# Fitting a nanobody to a glutathione S-transferase domain

This site on the N-terminal domain of a gammaproteobacterial glutathione S-transferase poses a problem of mixed chemistry. A proline and a phenylalanine offer nonpolar rings to cover, while arginines, acidic residues and threonines lie around them. A binder must bury the rings without stranding those polar groups away from water or a partner.

Target sequence: MATSPQNPAVVTRDDQEQEQVDRETDNLALYYYDTCPFCIRVLRTIERLRLKIELRDIRRVPAYREQLLQGGGSSTVPCLLIQKDDGSLDWLYESDAIMGYLEDRFA

Starting nanobody: QVQLVESGGGMVQPGGSLRLSCAASGFTSDYHYDSWVRRAPGKGPEWVSSIDSRTGTTLYADSVKGRFTISRDNAKNTLYLQMNSLKPEDTALYYCAKHEGSSDTAREDWGQGTQVTVSS

Residues are numbered sequentially along each chain, without an antibody numbering scheme. All structures and changes in binding described here are computed predictions, unconfirmed by measurement.

In the starting design, binder Tyr33 in CDR1, the first complementarity-determining region, covers target Pro37 and Phe38. Framework Trp47 lies against target Ile40 and Arg44, and Glu108 in CDR3 forms a salt bridge with target Arg59. Each variant is built on the current lead, the best design so far, and compared with it.

## 1. S103R

With S103R in CDR3, the modelled interface improves. Ser103 rests on target Thr76, whereas Arg103 lies against target Tyr93 and Glu94 and makes a backbone hydrogen bond to the latter. Binder His32 also gains contact with target Phe38, although binder Ser102 loses its hydrogen bonds to target Val77. A long, positive side chain plausibly suits the neighbouring aromatic and acidic groups. This variant becomes the current lead.

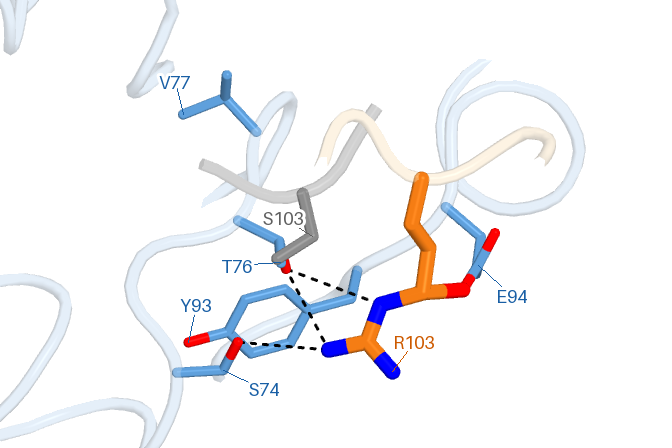
S103R near target Thr76, Tyr93 and Glu94, with the old binder laid onto the new pose, the old side chain gray, the new one orange and target residues blue. In every panel, a dashed line is a polar contact in that particular model; a bond that most other predictions lack is treated as absent in the text.

## 2. S50G

S50G in CDR2 sends computed binding sharply down. Ser50 sits against target Pro37, and with glycine in its place no reliable binding arrangement emerges. Removing the side chain may leave a gap beside the proline or loosen the backbone. The lead keeps serine.

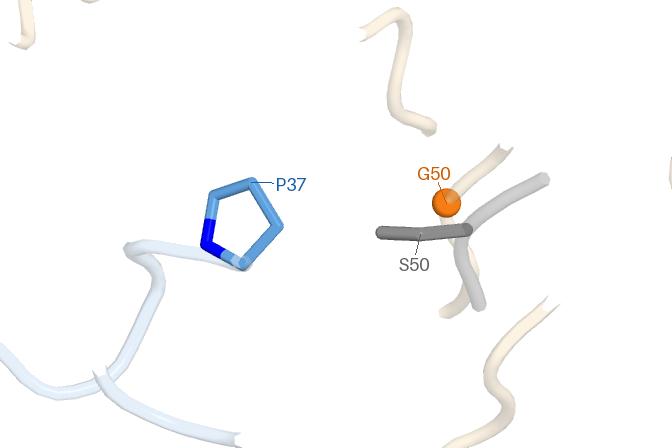
S50G beside target Pro37.

## 3. G101L

The CDR3 mutation G101L makes the modelled interface deteriorate severely. Gly101 only grazes target Phe38, and the leucine variant cannot be placed on the target with confidence. Leucine often pairs well with an aromatic ring, but this position may lack room for it or need a backbone shape that favors glycine. Gly101 stays.

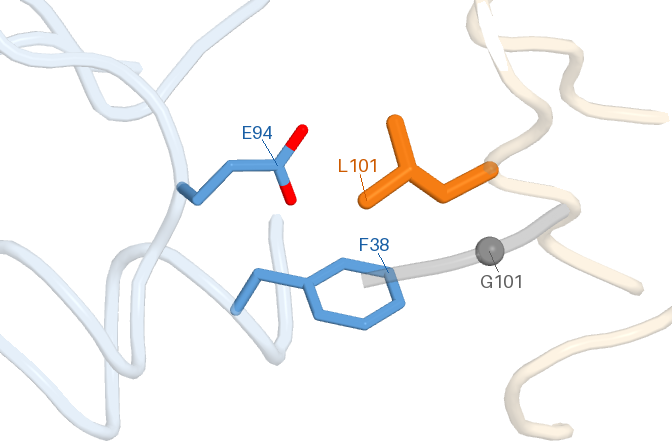
G101L near target Phe38 and Glu94, with the variant laid onto the earlier design's pose.

## 4. E100D

Computed binding goes down with E100D in CDR3. Both glutamate and aspartate make only marginal contact with target Phe38, so the contacts do not explain the difference. The shorter side chain holds the same charge nearer the backbone, which might disturb the loop. The mutation is not kept.

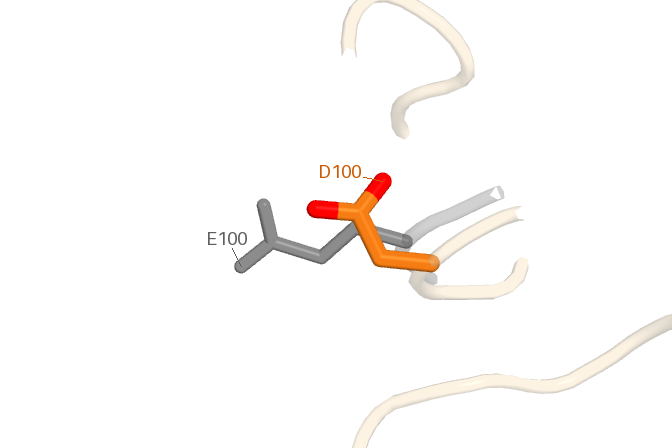
E100D, with no target residue close enough to be drawn.

## 5. S35I

S35I in CDR1 brings a large fall in computed binding. Ser35 lies at the fringe of target Pro37, and the isoleucine variant has no dependable bound structure. A branched, nonpolar side chain may crowd this spot or remove a useful hydroxyl. The lead is unchanged.

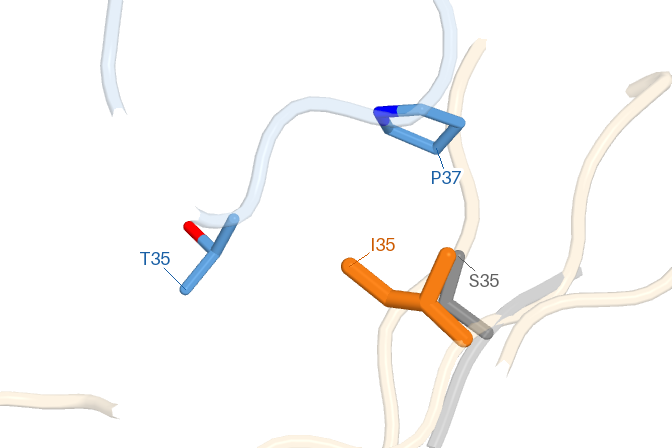
S35I near target Thr35 and Pro37.

## 6. S35G

With S35G at the same position, the modelled interface deteriorates greatly. The serine's light contact with target Pro37 again gives way to an uncertain complex. Crowding cannot explain a loss with glycine, so the two variants together suggest that serine's particular size or hydroxyl supports the local structure. Ser35 is retained.

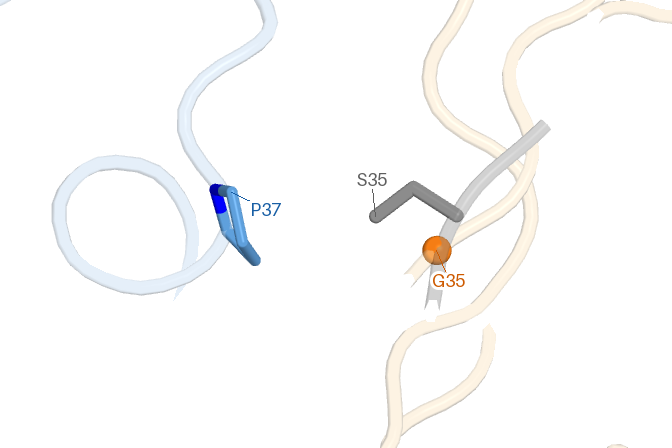
S35G beside target Pro37.

## 7. S35M/D104F

S35M/D104F alters CDR1 and CDR3 together, and computed binding drops steeply. In the lead, Ser35 skims target Pro37, while Asp104 lightly touches target Tyr33, Thr76 and Val77. The variant cannot be positioned reliably. Losing Ser35 could be enough, given the other substitutions there, so the effect of Phe104 remains unknown. Neither mutation is carried forward.

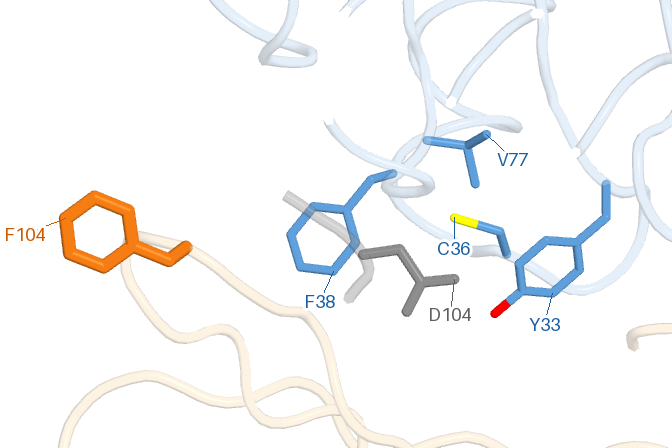
D104F near target Tyr33, Cys36, Phe38 and Val77, with the variant laid onto the earlier design's pose.

## 8. D30G/E100Y

D30G/E100Y also spans CDR1 and CDR3, and computed binding goes up. Binder position 30 has no persistent target contact before or after, and Tyr100, like Glu100, only brushes target Phe38. The contacts therefore leave the gain unexplained. Removing two negative charges may alter the loops' preferred shapes, but neither mutation can be credited alone. Both join S103R in the current lead.

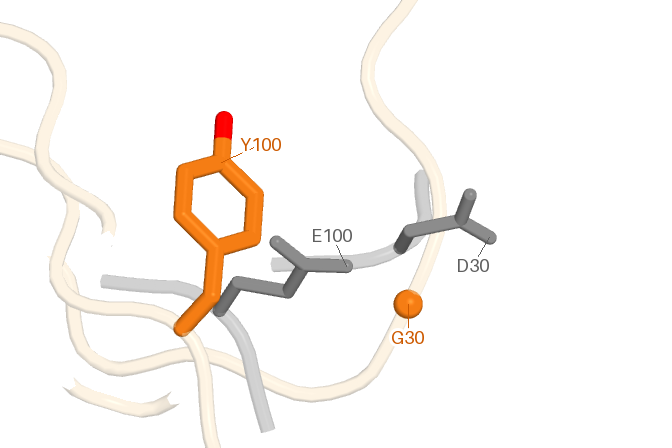
D30G/E100Y, with no target residue near enough to be shown.

## 9. Y33R/L59I

The modelled interface deteriorates sharply with Y33R/L59I, in CDR1 and CDR2. Binder Tyr33 lies across target Pro37, Phe38 and Arg41, while Leu59 loosely borders target Pro37, Arg41 and Arg44. The variant yields no trustworthy complex. Placing a positive charge near target Arg41 is a plausible cause, although this pair cannot separate the two effects. Both mutations are set aside.

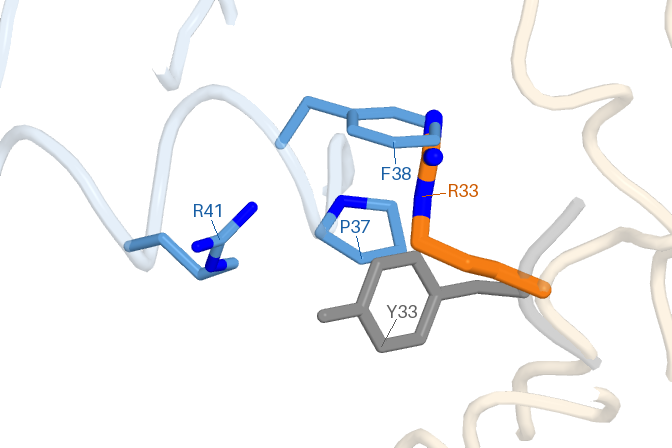
Y33R near target Pro37, Phe38 and Arg41, with the double variant laid onto the earlier design's pose.

## 10. Y31D/Y33L

Y31D/Y33L replaces two CDR1 tyrosines, and computed binding falls a long way. Tyr31 leans on target Phe38, whereas Asp31 makes no lasting contact. Leu33 still reaches target Pro37, Phe38 and Arg41, but binder Ser50 loses its packing against that proline.

Binder Asp52 gains a salt bridge with target Arg41, and binder Asp104 a backbone hydrogen bond to target Thr76. These polar additions apparently cannot replace aromatic cover over the target's rings, though each mutation's share is unclear. The lead keeps both tyrosines.

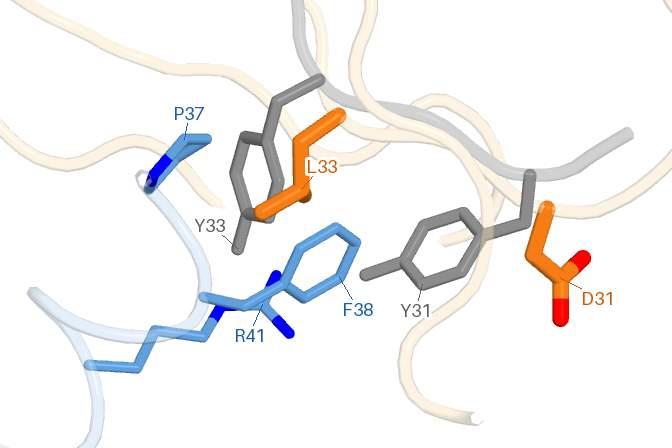
Y31D/Y33L with target Pro37, Phe38 and Arg41.

## 11. Y33R

Y33R on its own lowers computed binding drastically. Where the tyrosine fits against target Pro37, Phe38 and Arg41, arginine leaves the binder without a convincing placement. It probably covers the rings poorly and may repel target Arg41. This mutation is sufficient to explain the loss in variant 9, leaving the effect of L59I unresolved. Binder Tyr33 stays.

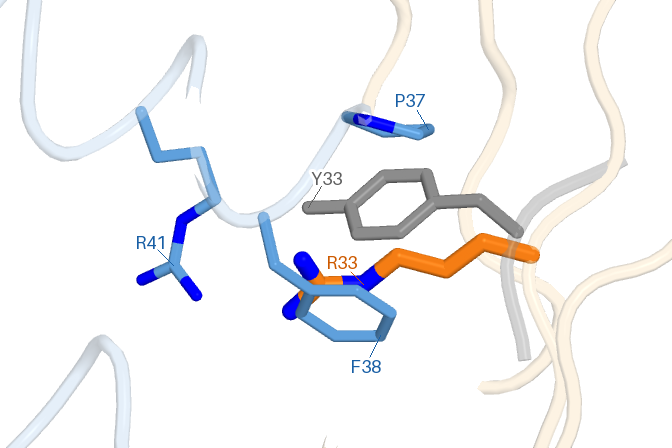
Y33R alone near target Pro37, Phe38 and Arg41, with the variant laid onto the earlier design's pose.

## 12. H99S

After H99S in CDR3, the modelled interface deteriorates heavily. The histidine presses against target Pro37, which the shorter serine scarcely reaches. Flat aromatic rings often pack well on proline, and the loss of that contact is a likely cause. His99 remains in the lead.

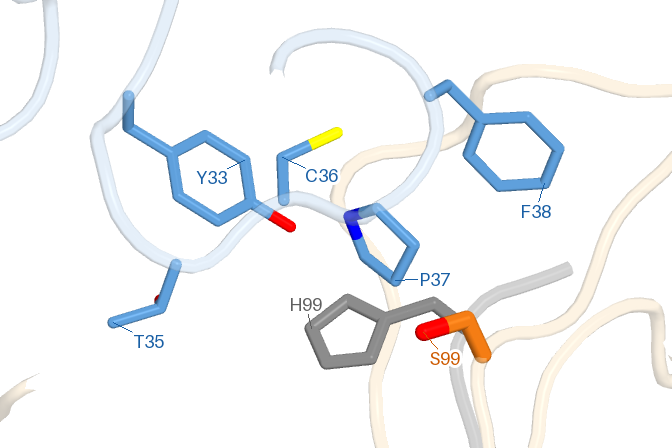
H99S with target Tyr33, Thr35, Cys36, Pro37 and Phe38.

## 13. T105G

T105G in CDR3 raises computed binding. Neither threonine nor glycine makes consistent contact with the target here, but nearby binder Ser102 gains a hydrogen bond to target Glu94. Glycine permits backbone angles that threonine resists, so it may let the loop present that serine more favorably. The mutation is added to the current lead.

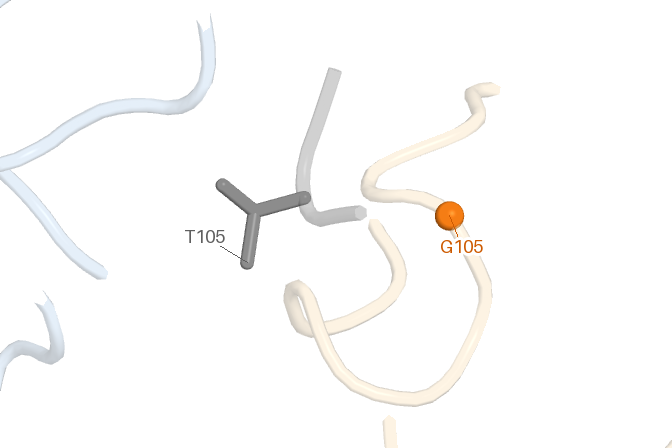
T105G, with the old binder laid onto the new pose and no target residue close enough to be drawn.

## 14. Y100D

With Y100D in CDR3, computed binding goes down by a wide margin. Both residues only skirt target Phe38, but the surrounding contacts shift. Binder His99 and Asp104 gain contact with Phe38, and Asp104 adds a backbone hydrogen bond to target Glu94. Meanwhile, binder Tyr31 loses its packing on Phe38, Ser50 its packing on target Pro37, and Ser102 its hydrogen bond to Glu94.

Aspartate thus fares worse than either glutamate or tyrosine here, perhaps because it changes how the loop seats the binder. Tyr100 is kept.

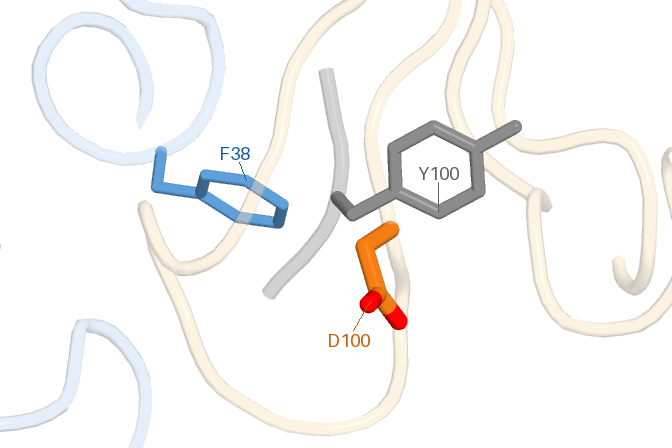
Y100D near target Phe38.

## 15. L59V

The modelled interface deteriorates with L59V in CDR2. Leucine makes glancing contact with target Pro37, Arg41 and Arg44, while valine keeps only the light touch on Arg44. Both are nonpolar, so leucine's longer reach toward the target helix probably matters. The lead retains Leu59.

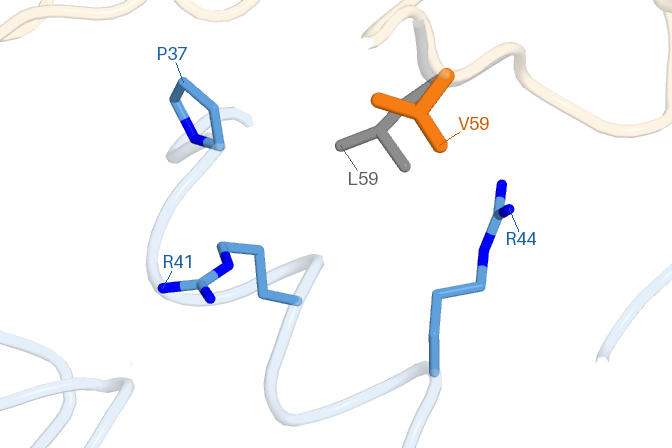
L59V with target Pro37, Arg41 and Arg44.

## 16. Y33V/S50T

Y33V/S50T, in CDR1 and CDR2, lowers computed binding. Val33 still meets target Pro37 and Phe38 but lacks the tyrosine's packing and hydrogen bond with target Arg41. Thr50, like serine, rests on Pro37. Binder His99 and Asp104 gain contact with Phe38, but Asp104 comes close to the like-charged target Glu94, and binder Ser102 loses its hydrogen bond to that glutamate.

Lost polar contacts and charge repulsion may explain the decline, although neither mutation is tested alone. The lead is unchanged.

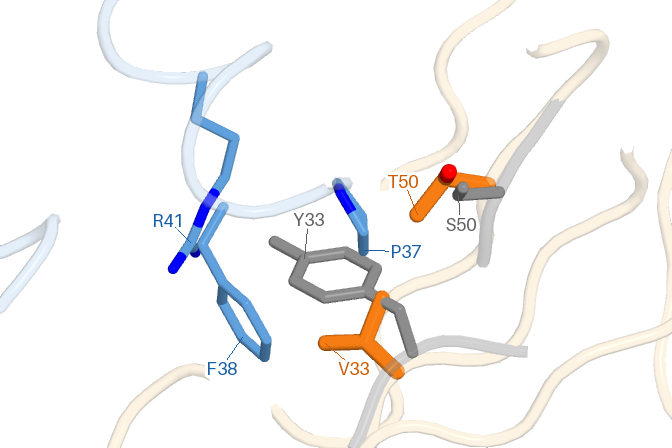
Y33V/S50T with target Pro37, Phe38 and Arg41.

## The final design

The best design overall is variant 13, which carries D30G/E100Y/S103R/T105G. Its computed binding is far better than that of the starting nanobody, and its interface is predicted with confidence.

Final nanobody: QVQLVESGGGMVQPGGSLRLSCAASGFTSGYHYDSWVRRAPGKGPEWVSSIDSRTGTTLYADSVKGRFTISRDNAKNTLYLQMNSLKPEDTALYYCAKHYGSRDGAREDWGQGTQVTVSS

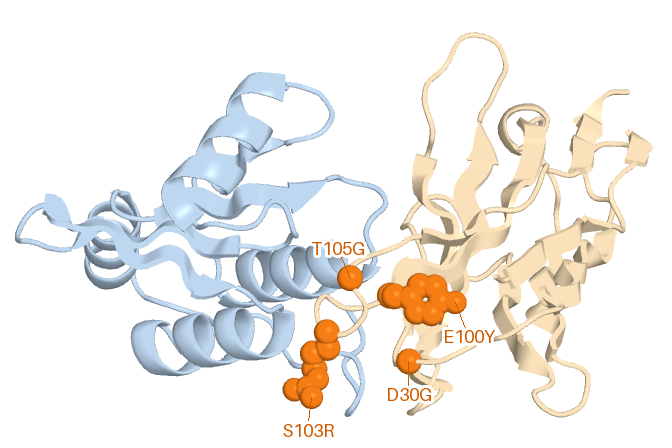
The whole final complex, with the target pale blue, the binder pale orange and the side chains that differ from the start as orange spheres.

## What this target wants from a binder

The predictions favor aromatic cover over target Pro37 and Phe38. Binder Tyr33 spans both rings and hydrogen-bonds to target Arg41, while His99 meets the proline and Tyr31 the phenylalanine. Close by, they favor small, polar serines at binder positions 35 and 50, and the reach of leucine at 59.

The surrounding contacts mix nonpolar and polar chemistry. Binder Val37, Pro45 and Trp47 gather around target Thr35, and Trp47 extends to target Ile40 and Arg44. Binder Tyr60 makes a backbone hydrogen bond to Arg44, Ala106 rests on target Thr76, and Glu108 pairs with target Tyr33 and Arg59. These binder positions are not varied, so their importance is inferred from the model alone.

In CDR3, the predictions favor tyrosine at 100, glycine at 101 and 105, and arginine at 103, with Ser102 hydrogen-bonding to target Glu94. These preferences may act largely through loop shape, since even Arg103 is not among the main contacts of the final model.

The binder changes predicted to do harm include arginine at 33, aspartate at 100, bulk at 101, and either enlarging or removing the side chain at 35. Trimming positions 50, 59 or 99 is also disfavored, as is giving up the CDR1 tyrosines, even when a new salt bridge appears elsewhere.